The site on this PqqD family protein posed a mixed chemical problem. It consisted mostly of β-strands, where greasy and aromatic side chains lay among exposed backbone groups and a few charges, so a binder had to cover nonpolar surface without leaving polar atoms buried and unpaired. All structures and outcomes here were computed predictions, not measurements.

Target sequence: MEVNLNPTEARVNIPGDVLFHELDGEAVLLNLQTGKYFGLDPMGTRIWQYLVEYGSPGTVYNKLLEEYDVDAERLRADLLALVDQLEAHGLIRLDPSLDNHESKA

Starting nanobody: QVQLQESGGGLVQAGGSLRLSCAASGQTDNIISMGWFRQAPGKEREFVALIFTKDNTAYYADSVQGRFTISRDNAETTVYLQMNSLKPEDTAVYYCAAYPGSSGGYRELLPYWGQGTQVTVSS

Predicted starting complex, target first:
């Protein structure tokens, strides 16, 4: 799968039947329809919380770069991988953005 | 490596009560939540209630909120489902589920399932 993280490219929506539970900076997501769990470490938990709050992977990316002292390319890859996994497990839905976007070569 | 033993099912009249139990054995130290799902004939399995072992936070399906109470025994890895004001619509096989924790990253966690216990609510 080819993943292209563009800060303005997608909107994230959370299905109403996804349960979030956080303890000690880590979290689990429960799909109430299937009974399946998805575990998140501290970084994944922060990404989830920002996705819920801002709905934009691009905004989440910028917030995380400001908050953590990490390599930008590594963060982009980790964010895209998590978003792909969350969508694949039915824990988020991605809608195309109506905004213009520019791909990074 | 975790075994779940359910008990407490049976036949009860509408308006009555039942208490289900689920005892976990084996490698239970890594269980972060336990709960109940149910499946009526011809329907998909649906969530009923879940309790987290660390903080005892409980969650309920809308259809049972206020009528069912999930709880656990701190001394044993056992969860209970107190079912009050039962309705014929509650008739189903009730399955216990136990969820192990994760050691990092992001990944699907698969629960352990019990064998199920039948609850039948008559008019």
């Amino acid at each position: 799968m080819e993943v292209n993280l563009n800060p303005t490219e997608a909107r994230v929506n959370i299905p109403g039947d996804v349960l979030f539970h956080e303890l000690d900076g880590e979290a689990v997501l429960l799909n109430l329809q299937t009974g399946k769990y998805f575990g998140l470490d501290p970084m994944g938990t922060r990404i989830w919380q920002y996705l819920v709050e801002y709905g934009s992977p691009g905004t989440v990316y910028n917030k995380l770069l400001e908050e953590y002292d990490v390599d930008a390319e590594r963060l982009r890859a980790d964010l895209l991988a998590l978003v792909d996994q969350l969508e694949a497990h039915g824990l988020i839905r991605l809608d195309p953005s109506l905004d213009n976007h520019e791909s990074k070569a | 490596q975790v075994q779940l033993q359910e008990s407490g099912g049976g036949l009860v009249q509408a308006g009555g009560s039942l208490r289900l139990s689920c005892a976990a054995s084996g490698q239970t130290d890594n269980i972060i939540s336990m709960g109940w799902f149910r499946q009526a004939p011809g329907k998909e399995r649906e969530f009923v209630a879940l309790i987290f072992t660390k903080d005892n936070t409980a969650y309920y399906a809308d259809s049972v909120q206020g009528r069912f109470t999930i709880s656990r025994d701190n001394a044993e890895t056992t969860v209970y489902l107190q079912m009050n004001s039962l309705k014929p619509e509650d008739t189903a096989v009730y399955y216990c589920a136990a969820y192990p924790g994760s050691s990092g990253g992001y990944r699907e966690l698969l629960p352990y399932w019990g064998q199920g216990t039948q609850v039948t609510v008559s008019s």

Residues are numbered sequentially along each chain, not by an antibody scheme. At the start, the binder's CDR2 gathered around the target's His21, while CDR3 paired with the backbone of the target's Tyr37, Gly39 and Asp41.

## Step 1: positions 55 and 102

The binder received asparagine in place of both Asp55, which hydrogen-bonded to the target's His21, and Ser102, which grazed its Gly39. After these substitutions, it was predicted to hold the target about as tightly as the starting design, which was retained.

Asn55 only brushed His21, while Asn102 hydrogen-bonded to the target's Glu26 and Leu40 backbone. Gain and loss may have cancelled.

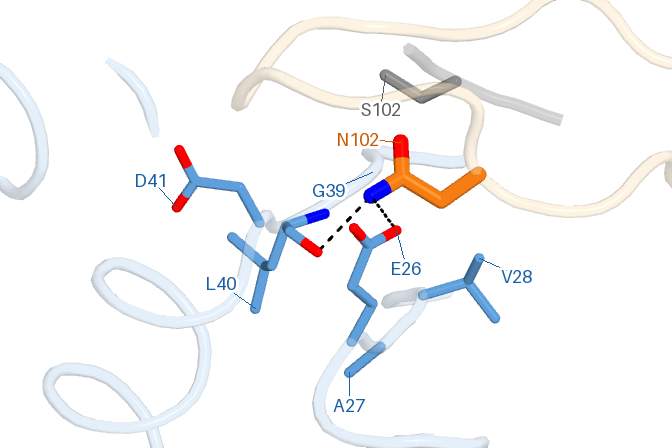
Asparagine (orange) in place of Ser102 (gray), with target residues including Glu26, Gly39 and Leu40 in blue. Each close-up shows one of several predicted models, with close polar atoms joined by dashes; some don't hold up in repeat predictions, and the text doesn't count them.

## Step 2: positions 59 and 102

Glycine went in place of Tyr59, and valine in place of Ser102. The tyrosine had rested against the target's Leu19 and His21, hydrogen-bonding to the latter. When the pair was introduced, predicted binding weakened, and both were dropped.

Gly59 scarcely reached Leu19, and Val102 only skimmed the target's Glu26. Losing the aromatic ring seemed the likelier cause.

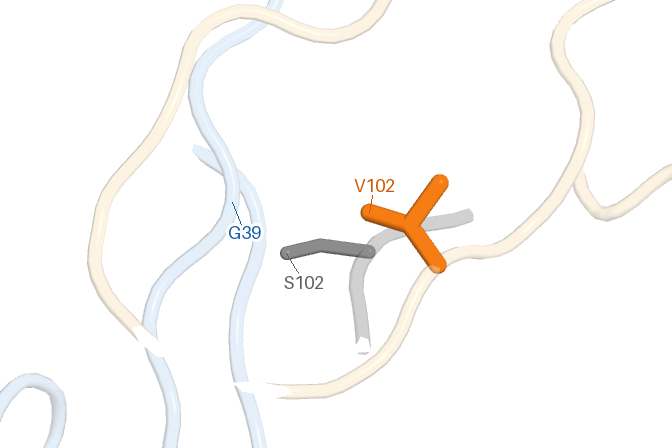
Valine in place of Ser102, shown with the target's Gly39.

## Step 3: positions 33 and 109

Next came alanine in place of Ser33, which hydrogen-bonded to the target's Tyr37, and glycine in place of Leu109, which lay against its Tyr37 and Gly39. With these changes, computed affinity stayed about where it was, and neither was kept.

Ala33 had no lasting contact, but Gly109 preserved the leucine's backbone hydrogen bond to Tyr37. This suggested that the main chain mattered more than the side chain at 109.

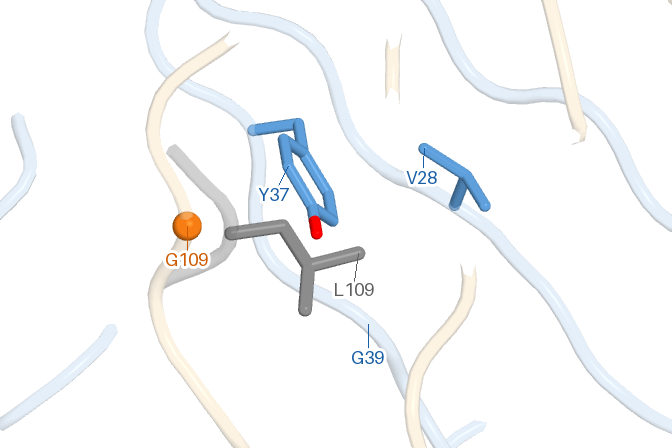
Glycine in place of Leu109, with the target's Val28, Tyr37 and Gly39.

## Step 4: positions 32, 33, 99 and 105

This step put glycine in place of Ile32, leucine in place of Tyr99, and arginine in place of both Ser33 and Gly105. The first three had contacted the target's Tyr37, and Gly105 had bonded to its Asp41. Together they gave a severely compromised predicted affinity and were discarded.

The complex could not be modelled reliably. Disturbing so much around Tyr37 was a plausible cause, but no single substitution could be blamed.

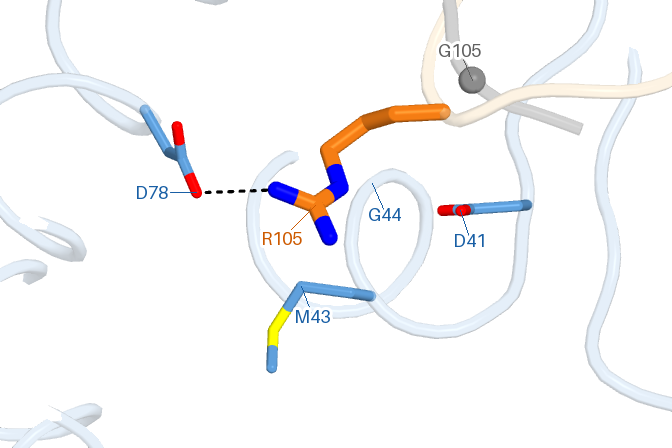
Arginine in place of Gly105, with the target's Asp41, Met43 and Asp78.

## Step 5: positions 55 and 59

Leucine in place of Asp55 and phenylalanine in place of Tyr59 changed residues that hydrogen-bonded to the target's His21. With both present, the binder was predicted to underperform the starting design, which stayed.

No trustworthy binding geometry emerged. Neither new side chain could form those hydrogen bonds, so the histidine may have been left short of polar partners.

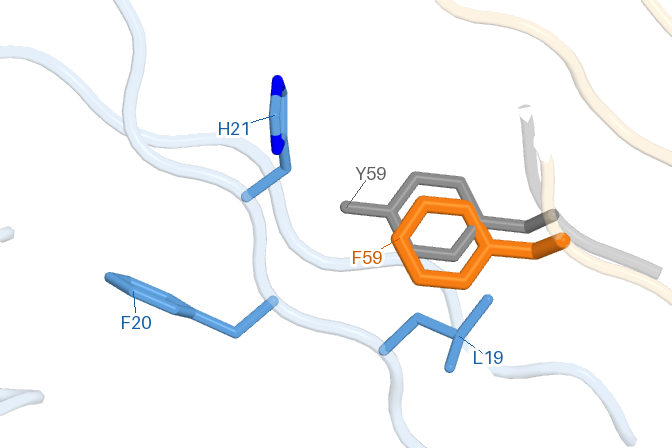
Phenylalanine in place of Tyr59, with the target's Leu19, Phe20 and His21.

## Step 6: positions 102 and 110

The binder took leucine in place of Ser102, which grazed the target's Gly39, and glutamate in place of Leu110, which had no consistent contact. Afterwards it was predicted to hold the target more tightly, and it became the best design so far.

Leu102 settled against the target's Tyr37 and Gly39, and Glu110 against its Lys36, while the binder's Pro100 also engaged Tyr37. Either the added nonpolar cover or an acid beside the lysine could have helped.

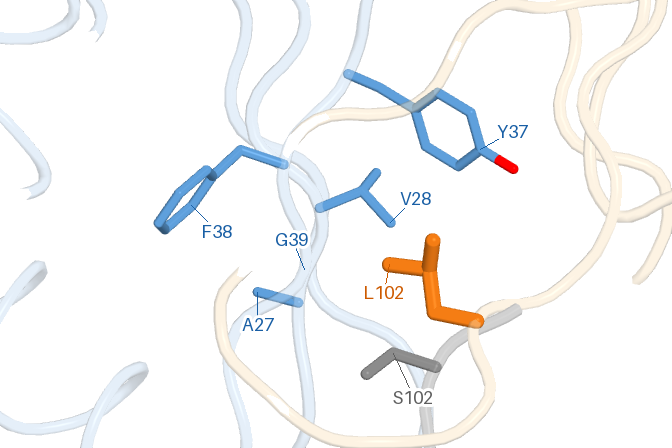
Leucine in place of Ser102, with the target's Val28, Tyr37 and Gly39.

## Step 7: positions 59 and 99

Serine went in place of Tyr59, a partner of the target's Leu19 and His21, and aspartate in place of Tyr99, which covered its Leu30, Gly35 and Tyr37. When these entered the best design so far, modelled binding was greatly weakened, and they were rejected.

The binder's placement was uncertain. Small polar residues probably could not replace the rings, and a charge beside Leu30 would have been costly to bury.

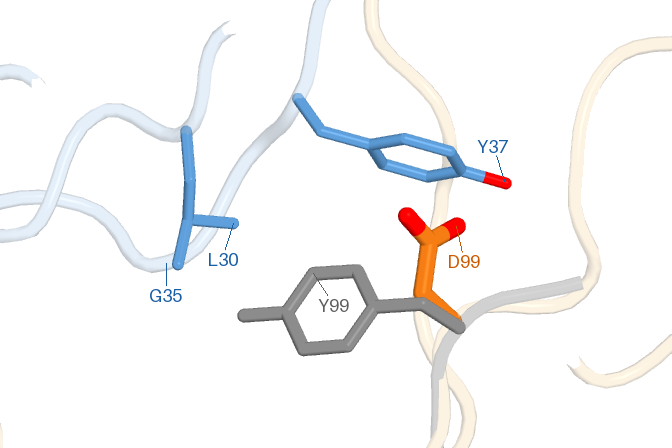
Aspartate in place of Tyr99, overlaid on the earlier design's pose, with the target's Leu30, Gly35 and Tyr37.

## Step 8: positions 52 and 106

This step tried leucine in place of Phe52, which touched the target's Leu19, His21 and Val28, and phenylalanine in place of Tyr106, which lay against its Phe38, Leu40 and Leu82 and hydrogen-bonded to Asp41 and Gly44. With the pair, predicted affinity fell, so neither was adopted.

Phe106 traded those bonds for packing that reached the target's Leu86 and Leu91. Leu52 touched only His21, and the binder's Lys54 lost its salt bridge to the target's Asp24, so a loosened CDR2 may have contributed.

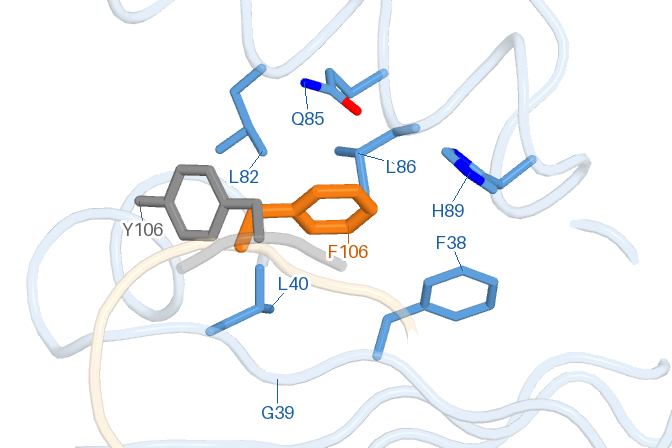
Phenylalanine in place of Tyr106, with the target's Phe38, Leu40, Leu82 and Leu86.

## Step 9: positions 108 and 109

Leucine was put in place of Glu108, which touched the target's Lys36 and His89, and valine in place of Leu109, which paired with its Tyr37. Introduced into the binder, they gave a lower computed affinity and were set aside.

Leu108 entered a greasy patch around the target's Phe38 and Leu86, while the backbone of Val109 paired with Gly39 instead of Tyr37. The loop had apparently slipped along the strand, perhaps costing more than the new packing returned.

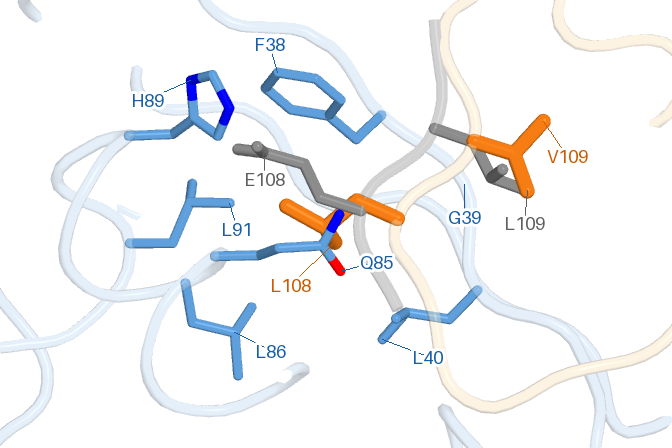
Leucine in place of Glu108 and valine in place of Leu109, with the old binder overlaid on the new pose near the target's Phe38, Gly39 and Leu86.

## Step 10: positions 50 and 102

Methionine went in place of Leu50, which skimmed the target's Leu30, and arginine in place of Leu102, which rested on its Tyr37 and Gly39. With both present, the binder roughly matched the best design so far in predicted binding and did not replace it.

Met50 still only skimmed Leu30, and Arg102 made no stable contact. The packing of Leu102 therefore looked dispensable, although a new hydrogen bond from the binder's Arg45 to the target's Thr34 backbone may have compensated.

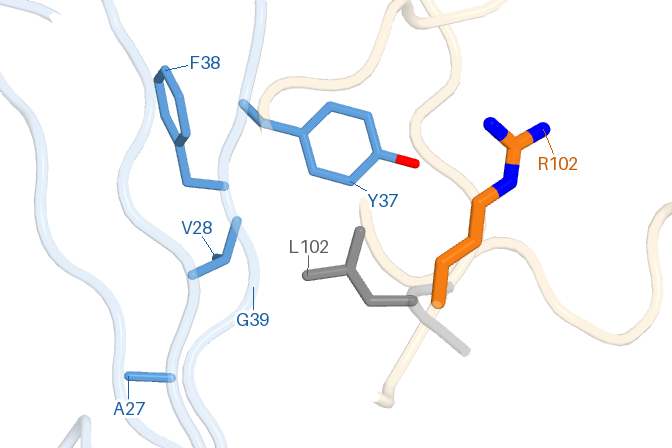
Arginine in place of Leu102, with the target's Val28, Tyr37 and Gly39.

## Step 11: positions 55 and 109

The binder received tyrosine in place of Asp55, which contacted the target's His21 and Leu23, and isoleucine in place of Leu109, which lay on its Tyr37. After these substitutions, it was expected to bind about as tightly as before, and neither was carried forward.

Tyr55 had no persistent contact, while Ile109 kept just the backbone bond to Tyr37. The hydrogen bond from Asp55 thus seemed nonessential.

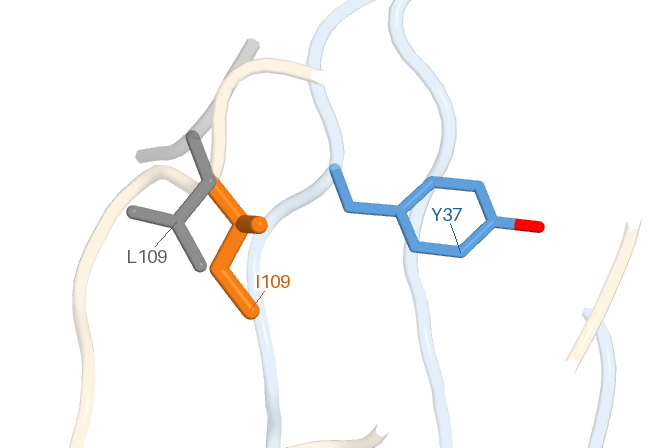
Isoleucine in place of Leu109, with the target's Tyr37.

## Step 12: positions 106 and 107

Glycine was put in place of Tyr106, which touched the target's Phe38, Leu40, Asp41, Gly44 and Leu82, and aspartate in place of Arg107, which brushed its Tyr37 to Gly39 stretch. When they were introduced, predicted binding improved, and both were kept.

The Gly106 backbone hydrogen-bonded to the target's Gln85, and Asp107 made only glancing contacts. The contacts did not explain the gain, though a more flexible loop or the reversed charge might have played a part.

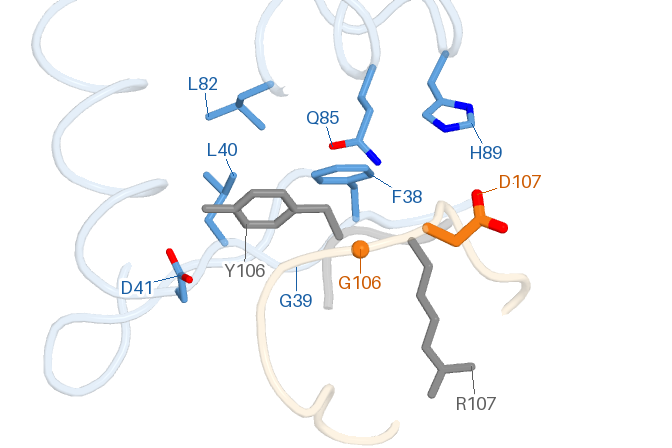
Glycine in place of Tyr106 and aspartate in place of Arg107, with the target's Phe38, Gly39 and Gln85.

## Step 13: positions 32, 50, 52 and 109

This step combined valine in place of Ile32, methionine in place of Leu50, leucine in place of Phe52 and phenylalanine in place of Leu109. The old residues had touched, respectively, the target's Leu23, its Leu30, its Leu19, His21 and Val28 patch, and its Tyr37. With all four, modelled affinity fell, and none was retained.

Leu52 again reached only His21, and the binder's Lys54, Asp55 and Thr57 lost contacts, whereas the other new residues kept their partners. The echo of step 8 suggested that the Phe52 ring helped seat CDR2.

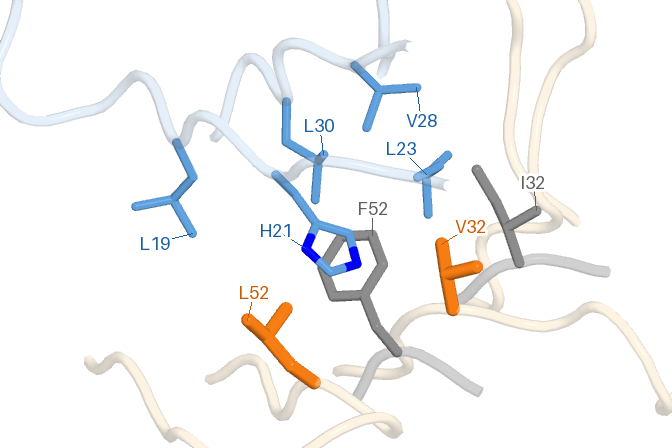
Leucine in place of Phe52 and valine in place of Ile32, with the target's Leu19, His21, Leu23 and Val28.

## Step 14: positions 58, 99, 109 and 111

The binder took threonine in place of Ala58, methionine in place of Tyr99, glycine in place of Leu109 and leucine in place of Pro111. Ala58 had no regular contact, Tyr99 covered the target's Leu30, Gly35 and Tyr37, Leu109 paired with Tyr37, and Pro111 touched Gly35. Together the substitutions gave an improved predicted affinity, and all were carried forward.

Met99 and Leu111 both lay against Leu30 and Tyr37, Gly109 kept its backbone bond, and Thr58 stayed out of contact. Leu111 also formed a backbone hydrogen bond with Gly35, plausibly because leucine has the amide hydrogen that proline lacks, though its share of the gain was not isolated.

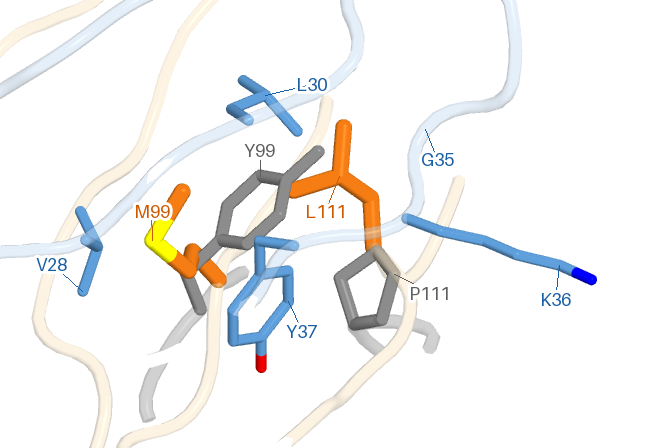
Methionine in place of Tyr99 and leucine in place of Pro111, with the target's Leu30, Gly35 and Tyr37.

## Step 15: positions 107 and 109

Phenylalanine went in place of Asp107 and isoleucine in place of Gly109, whose backbones paired with the target's Gly39 and Tyr37, respectively. With these present, the binder underperformed the best design so far in predicted binding, and they were dropped.

Ile109 kept its bond and leaned on Tyr37, but Phe107 lost the link to Gly39. Since isoleucine had been tolerated in step 11, position 107 was the likelier cause.

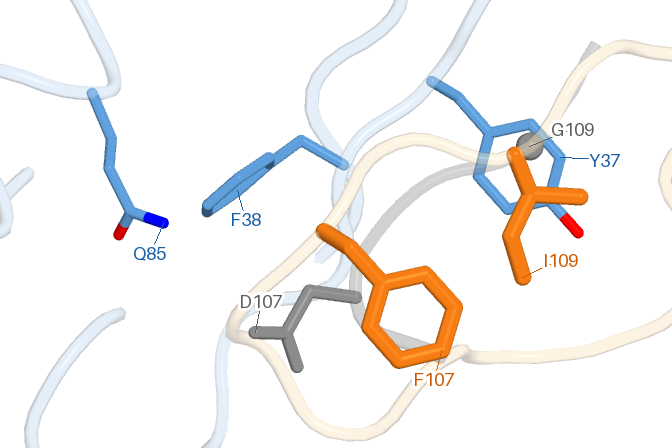
Isoleucine in place of Gly109 and phenylalanine in place of Asp107, with the target's Tyr37, Phe38 and Gln85.

## Step 16: positions 57 and 111

Tyrosine was put in place of both Thr57, which touched the target's His21, and Leu111, which engaged its Leu30, Gly35 and Tyr37. After these substitutions, the binder was predicted to hold on far more loosely, and both were rejected.

Tyr57 still touched His21, while Tyr111 lost the Tyr37 contact and the backbone bond to Gly35. The ring at 111 may have been too bulky to let the backbones meet.

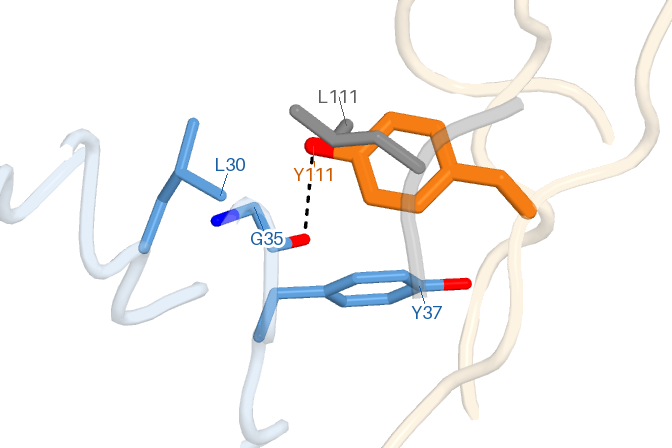
Tyrosine in place of Leu111, with the target's Leu30, Gly35 and Tyr37.

## The resulting design and its lessons

The overall best was the design from step 14, which also carried the substitutions of steps 6 and 12. It was predicted to bind far better than the starting nanobody, with a confidently modelled interface.

Final sequence: QVQLQESGGGLVQAGGSLRLSCAASGQTDNIISMGWFRQAPGKEREFVALIFTKDNTTYYADSVQGRFTISRDNAETTVYLQMNSLKPEDTAVYYCAAMPGLSGGGDEGELYWGQGTQVTVSS

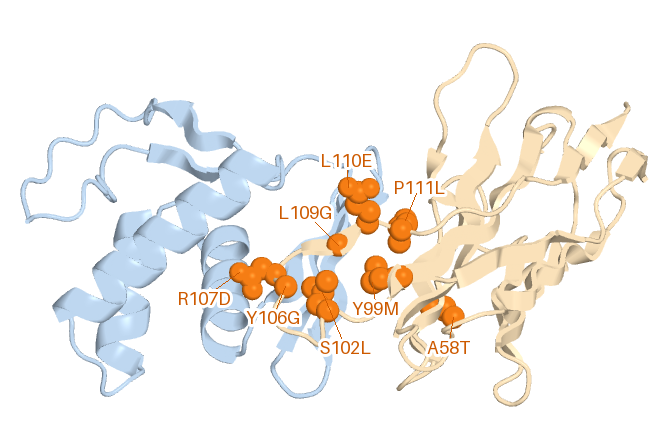
The whole final complex, with the target pale blue, the binder pale orange and the side chains that differ from the start as orange spheres.

The predictions favored a CDR3 whose backbone paired with the target's Gly39, Tyr37 and Gly35 through binder positions 107, 109 and 111. Glycine sufficed at 109, while flexible nonpolar side chains at 99 and 111 covered the target's Leu30 and Tyr37. The favored loop also had glycine at 106, aspartate at 107, and glutamates at 108 and 110 beside the target's His89 and Lys36. In CDR2, the predictions favored aromatic Phe52 and Tyr59 around the target's Leu19 and His21, with Lys54 facing its Asp24.

Because substitutions always came in groups, the warnings were inferences too. The predictions argued against shrinking the binder's Phe52 or Tyr59, stripping the target's His21 of its hydrogen-bond partners, putting a charge at binder position 99, or placing aromatic bulk at 107 or 111. Extra hydrophobic contact was not favored when it came with a shift in the backbone pairing.